# Single swaps in a nanobody against a thiamine-binding protein domain

A lysine on one helix stands out in this site, ringed by side chains of the starting nanobody. It belongs to the target, a thiamine-binding protein domain-containing protein, of which the sequence here may be one domain. All structures and binding effects below are model predictions, and experiments could show otherwise.

Target sequence: MVLLEFSMSPLGKSESVGKYVARSLDIVDKSGVAYRLNPMGTVLEGEWHDVMAVVEQCYARMKKDCNRISCSIKIDYRKGHSGRLSSKVQSVERRLKRSVRT

Starting nanobody: QVQLQESGGGLVQPGGSLRLSCAASGTFSNILLIGWYRQAPGKERELVASIISTGRAKYAESVEGRFTISRDNVKNTLYLQMNSLKPEDTAMYYCRDFIDDSWGQGTQVTVSS

Predicted starting complex, target first:
Amino acid sequence: MVLLEFSMSPLGKSESVGKYVARSLDIVDKSGVAYRLNPMGTVLEGEWHDVMAVVEQCYARMKKDCNRISCSIKIDYRKGHSGRLSSKVQSVERRLKRSVRT
Amino acid sequence: QVQLQESGGGLVQPGGSLRLSCAASGTFSNILLIGWYRQAPGKERELVASIISTGRAKYAESVEGRFTISRDNVKNTLYLQMNSLKPEDTAMYYCRDFIDDSWGQGTQVTVSS
């Protein structure tokens, strides 16, 4: 299991960026891979080949109608760990004795 | 462009089984996410199941445990095995390629006694 954070957007699209991002999020949701949305990107949790396939799907779709694409990917692997999309927030909430907004 | 053709629909009794097929033709190199939708009379089209190129699948809650989506990447064919069919499963079933945003023509599934 890995965490993969990615942000993918077209360059040279001033007013329509939202539709491209929303289309990528629909792909992420339909993939069945666990995910969490952030203001700066999307975090996936899954096996290496599953998370990489989701990113490839987003790219393949965007490439069909966008001439230039920027994508950042960060991967975090920790042996023997899963459910990490929420575990850091839960640890902070336990120490703070209250809920935090995610 | 991808062209999609569904088959395998029909009339079946409650508790029965059907296997739907979706043959994809045309440019096949990049069918990455594909799935089944259904539309009952008077209702909106809804996602039934989807599958990515690695075989990981997502199911609608109403069909989980009864339906199994699978794909053959060599034949470029998508399958939906439908078991324990109920009258509420009656619908036109469509396959959809999310990358080209392509739809098939549909195959009718009717579950009645």

Numbering is sequential along each chain rather than by an antibody scheme. The lysine is target K30, and the site spans target D26 to V33 and a helical face from H49 to K64. Each round makes one swap in the parent sequence, meaning the best nanobody so far, and is compared with it.

## Round 1

The swap is L to N at position 33, in CDR1, where leucine rests against target I27 and K30. Computed binding goes down sharply, and no reliable pose emerges. An amide is probably a poor partner for isoleucine and the hydrocarbon stem of lysine.

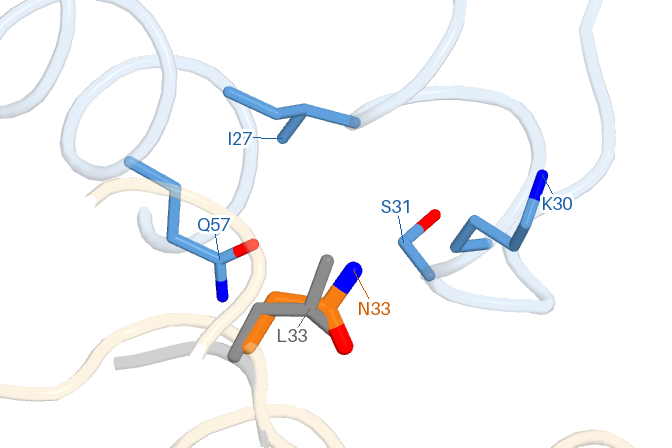
L to N at position 33, overlaid on the parent's pose near target I27 and K30, with the old side chain gray, the new one orange and target residues blue. These views use one predicted model apiece and draw its polar contacts as dashes; only those that persist from model to model count as bonds in the text.

## Round 2

Next door, L to Y at position 32 replaces a leucine that lies against target E56 and Q57 and hydrogen-bonds to Q57 through its backbone. The modelled interface improves, and this variant becomes the parent sequence. Tyrosine loses that bond but extends to target A60, while binder R96 gains a salt bridge with target D26. The broader ring likely covers more of the helix.

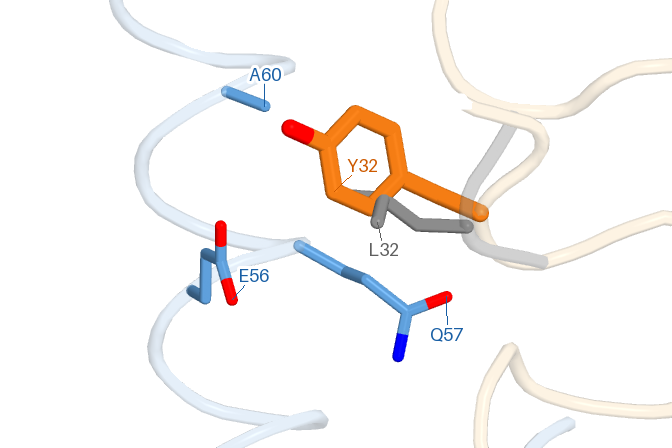
L to Y at position 32, with target E56, Q57 and A60.

## Round 3

In CDR3, F to Y at position 98 adds a hydroxyl to a ring that leans on target K30. Computed binding is essentially unchanged, so phenylalanine stays. Tyrosine keeps the K30 contact, although the binder's R96 bridge to target D26 is lost. Either ring appears to suit the lysine stem.

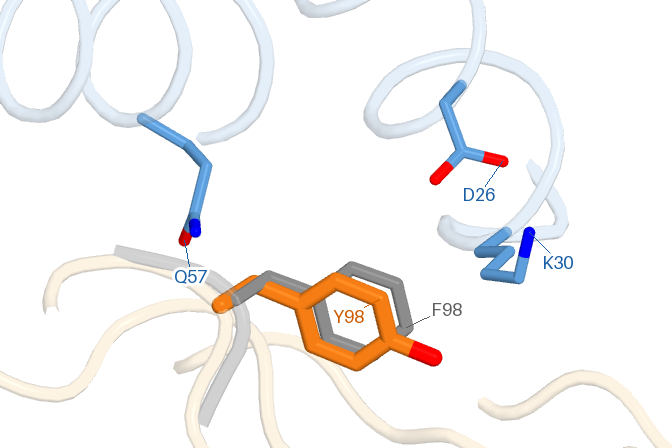
F to Y at position 98, with target D26, K30 and Q57.

## Round 4

I to N at position 52 alters a CDR2 residue in contact with target S31 and Q57. The modelled interface deteriorates markedly. Asparagine only grazes those residues, and binder L33 loses a backbone hydrogen bond to target Q57. This spot seems to need nonpolar bulk.

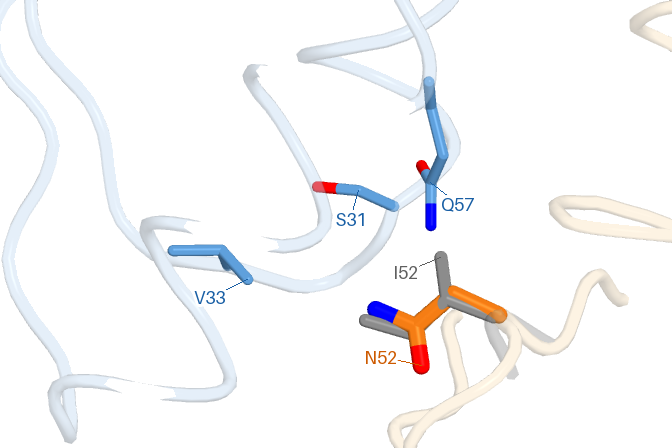
I to N at position 52, with the parent overlaid on the new pose near target S31, V33 and Q57.

## Round 5

F to L at position 98 removes the ring that meets target K30. Computed binding goes down steeply, with no dependable pose to inspect. A branched side chain may cover the lysine less well than a flat ring.

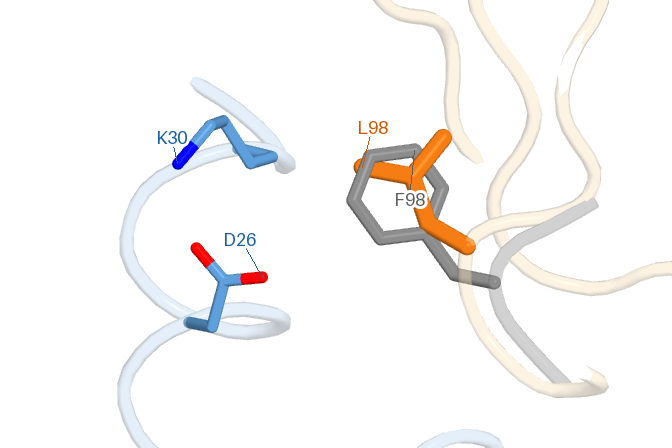
F to L at position 98, overlaid on the parent's pose near target D26 and K30.

## Round 6

I to V at position 52 trims one carbon from the side chain touching target S31 and Q57. The modelled interface deteriorates substantially. Valine reaches only S31, and binder Y32 shifts from target E56 and A60 to A53 and V54. Nonpolar character alone is apparently insufficient without reach.

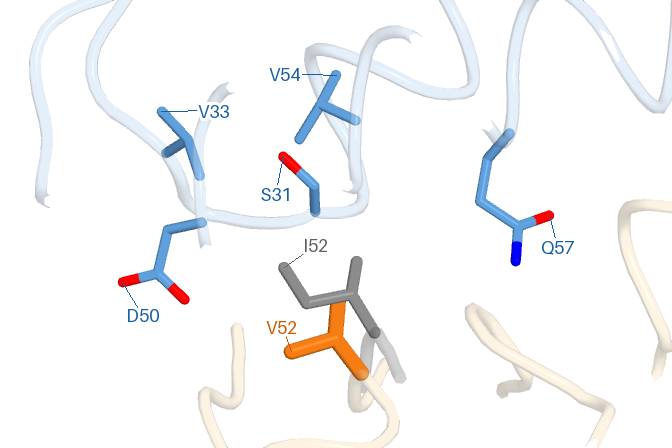
I to V at position 52, with target S31, V33, D50, V54 and Q57.

## Round 7

I to L at position 52 keeps the size of the residue against target S31 and Q57 but moves its branch outward. Computed binding goes up, and the swap enters the parent sequence alongside Y32. Leucine trades Q57 for target D50 and V54 while retaining S31, and binder Y32 forms a backbone hydrogen bond to target Q57. The forked tip probably fits better between the two target segments.

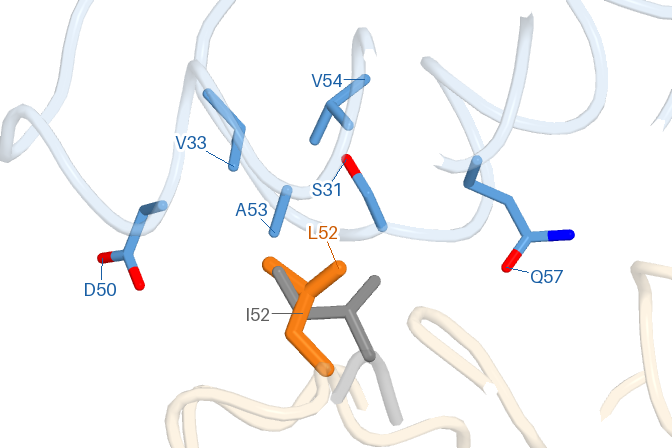
I to L at position 52, with target S31, D50, V54 and Q57.

## Round 8

S to V at position 50 replaces a CDR2 serine that hydrogen-bonds to the backbone of target K30. The modelled interface deteriorates. Valine cannot make that bond and hardly meets K30 or S31, and binder L33 loses contact with target I27 and K30. The small hydroxyl likely helps seat its neighbours.

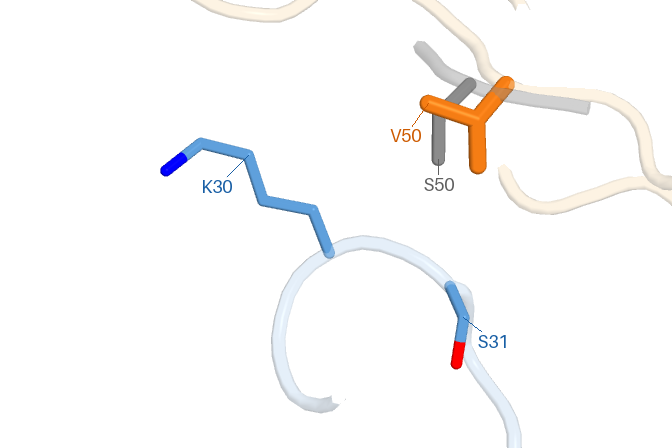
S to V at position 50, with target K30 and S31.

## Round 9

F to L at position 98 is tried in the newer parent, where phenylalanine touches target K30 and Q57 and forms a backbone hydrogen bond to Q57. Computed binding goes down. Leucine retains only K30, and binder D100 loses its salt bridge with target K64. Other binder residues pick up Q57, but seemingly cannot make up for the ring.

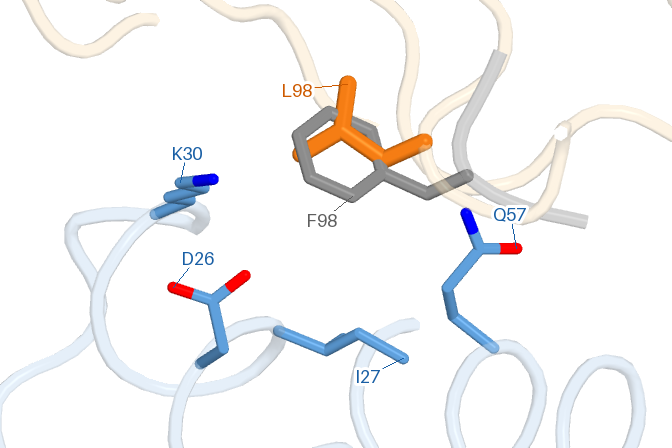
F to L at position 98, with target I27, K30 and Q57.

## Round 10

T to N at position 54 changes a CDR2 threonine that sits against target H49 and D50 and hydrogen-bonds to D50. The modelled interface deteriorates severely. Asparagine keeps the bond without the close packing, and binder L52 comes away from target D50 and V54. A hydrogen bond alone appears inadequate here.

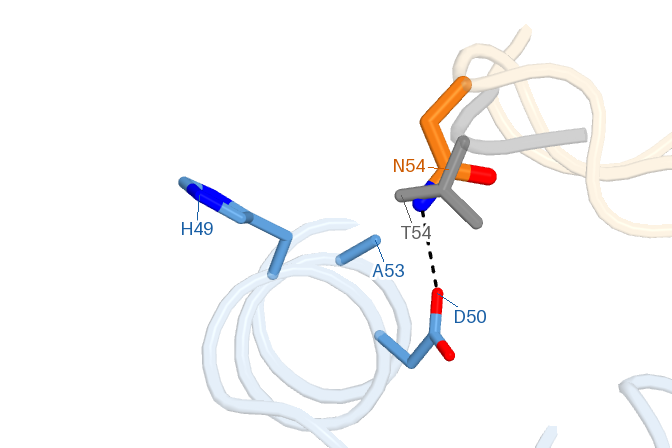
T to N at position 54, with target H49, D50 and A53.

## Round 11

L to T at position 52 puts a short, hydroxyl-bearing residue where leucine meets target S31, D50 and V54. Computed binding goes down by a wide margin, and the pose is uncertain. Threonine plausibly combines the shortness of valine with the polarity of asparagine.

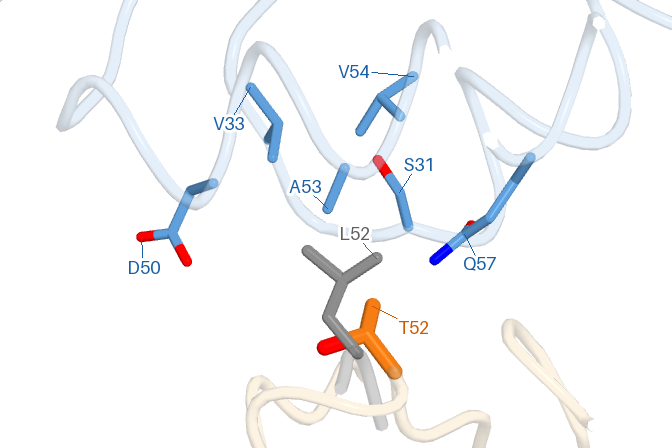
L to T at position 52, with target S31, D50 and V54.

## Round 12

T to R at position 54 exchanges the threonine touching target H49 and bonded to D50 for a long, charged residue. The modelled interface holds about level, and threonine is retained. Arginine rests on H49 with no bond to D50. Since threonine and arginine share the H49 contact and asparagine lacks it, that packing may matter more than the bond.

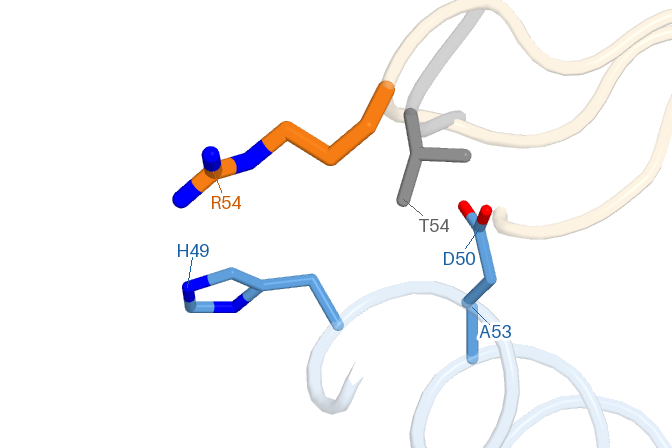
T to R at position 54, with target H49, D50 and A53.

## Round 13

L to Y at position 52 places a ring at the leucine's contact with target S31, D50 and V54. The modelled interface deteriorates greatly, and no trustworthy pose is found. The space probably has an upper size limit as well as a lower one.

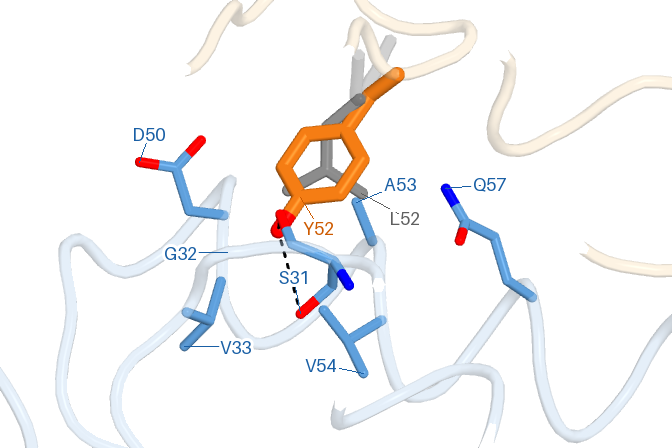
L to Y at position 52, with target S31, V33, D50 and V54.

## Round 14

In CDR3, I to T at position 99 replaces an isoleucine lying against target A60 and K64. Computed binding goes up, and the parent sequence now carries Y32, L52 and T99. Threonine keeps A60 and hydrogen-bonds to target Q57, while binder D101 reaches target R61 and binder R56 loses its salt bridge with target D50. A methyl for the alanine and a hydroxyl for the glutamine likely suit this mixed surface.

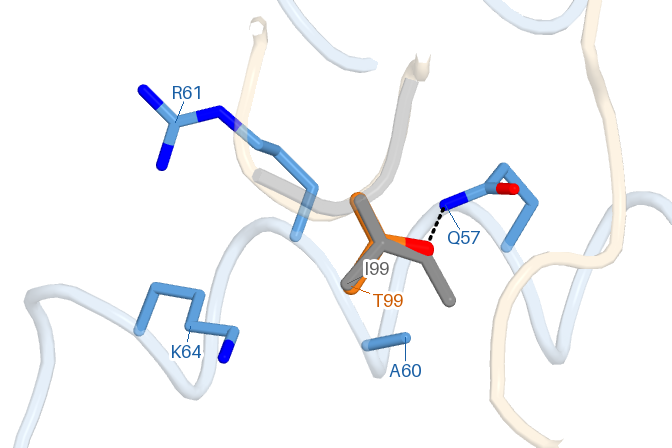
I to T at position 99, with target Q57, A60, R61 and K64.

## Round 15

D to F at position 100 removes the CDR3 charge that forms a salt bridge with target K64. Computed binding stays about the same, so aspartate remains. Phenylalanine lies against K64, and binder R56 regains its bridge to target D50. These contacts may offset the lost charge pair.

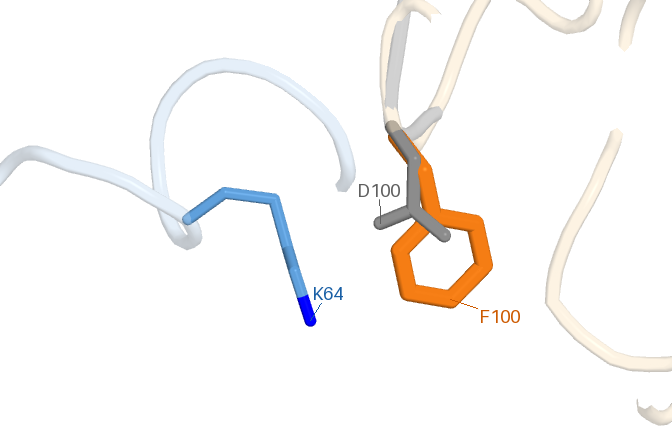
D to F at position 100, with target K64.

## Round 16

I to N at position 31 concerns a CDR1 residue that only brushes target Q57. The modelled interface deteriorates. Asparagine makes equally little contact, so direct interactions do not explain the result. Binder Y32 loses target A60 and binder F98 loses its backbone bond to target Q57, which suggests an indirect effect on loop placement.

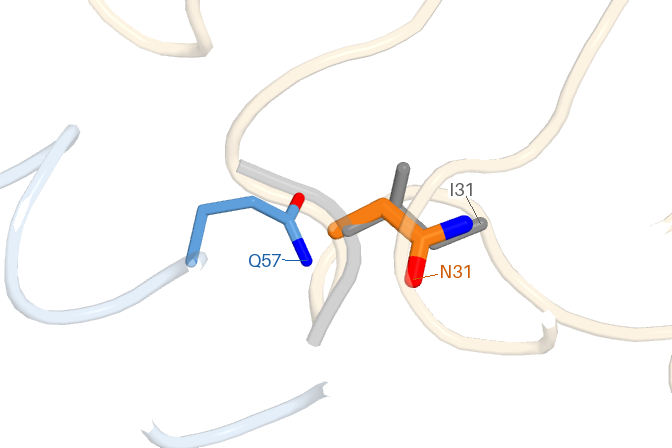
I to N at position 31, with target Q57.

## Round 17

L to V at position 52 shortens a side chain that now touches target D50 and V54. Computed binding goes down heavily. Valine again reaches only target S31, and binder Y32 loses its hydrogen bonds to target E56 and Q57. As in round 6, the shorter residue seems to unsettle CDR1 as well.

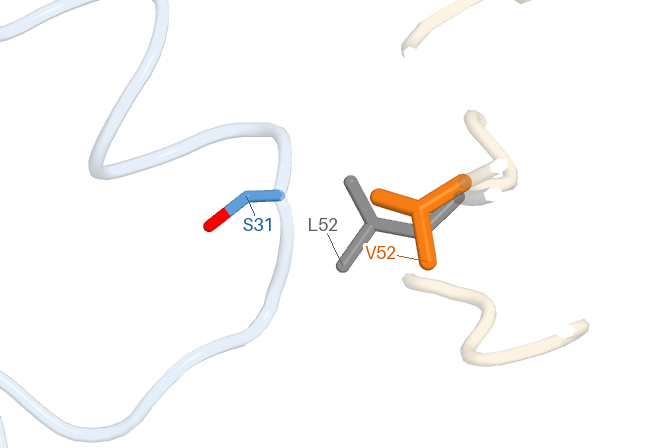
L to V at position 52, with the parent overlaid on the new pose near target S31.

## Round 18

L to Q at position 33 replaces a leucine that now meets target I27, K30, S31 and Q57, with a backbone hydrogen bond to Q57. The modelled interface deteriorates drastically, leaving no credible pose. Both a short and a longer amide fare poorly here, pointing to polarity as the likely problem.

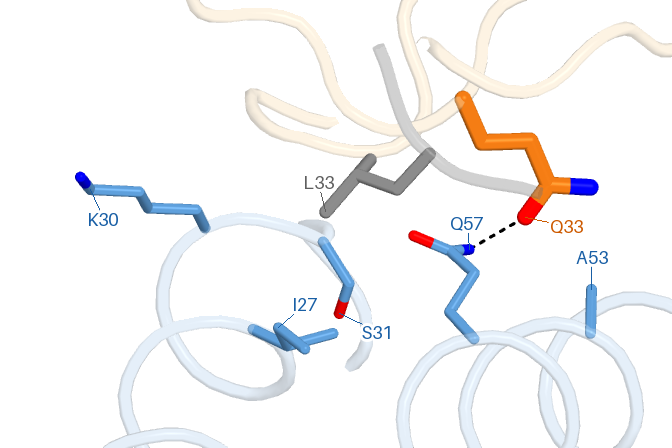
L to Q at position 33, with target I27, K30, S31 and Q57.

## Round 19

F to Y at position 98 is tried again, with phenylalanine now against target K30 and Q57 and backbone-bonded to Q57. Computed binding is steady, and the parent sequence is kept. Tyrosine preserves these contacts and adds target I27. The ring appears to do the work, with or without a hydroxyl.

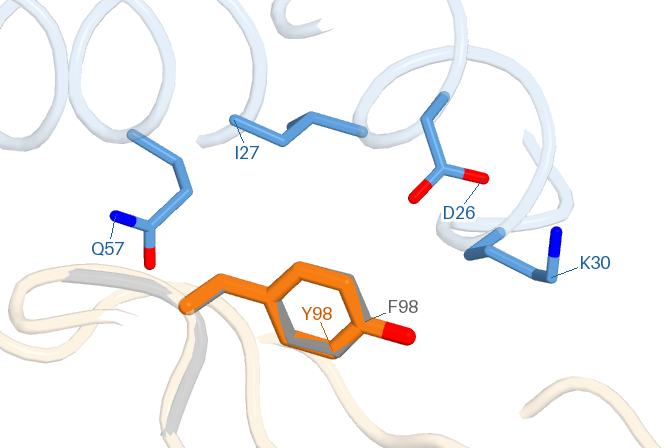
F to Y at position 98, with the parent overlaid on the new pose near target I27, K30 and Q57.

## The final design and what the predictions favor

The best design comes from round 14 and carries L to Y at position 32, I to L at position 52 and I to T at position 99. Its computed binding is far above that of the starting nanobody, and its interface is predicted with confidence.

Final nanobody: QVQLQESGGGLVQPGGSLRLSCAASGTFSNIYLIGWYRQAPGKERELVASILSTGRAKYAESVEGRFTISRDNVKNTLYLQMNSLKPEDTAMYYCRDFTDDSWGQGTQVTVSS

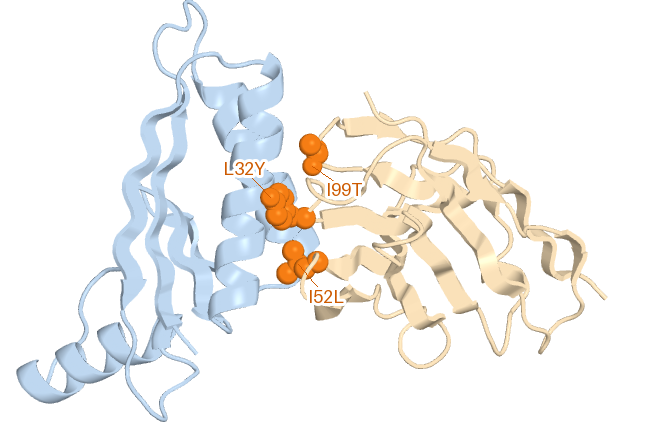
The final complex, with the target pale blue, the nanobody pale orange and side chains that differ from the start as orange spheres.

Around target I27 and K30, the predictions favor leucine at binder position 33, an aromatic ring at 98 and serine at 50 to bond with the lysine's backbone. Near target D50 and V54, they favor leucine at binder position 52, with isoleucine second, and a residue at 54 that packs against target H49, as threonine or arginine does. Along target E56, Q57 and A60, they favor tyrosine at binder position 32 and threonine at 99, both of which combine packing with hydrogen bonding. Binder position 100 accepts either aspartate or phenylalanine beside target K64.

The binder swaps predicted to weaken binding, and so best avoided, are amides at positions 31, 33 and 54, valine at 50, leucine at 98, and short, polar or aromatic side chains at 52.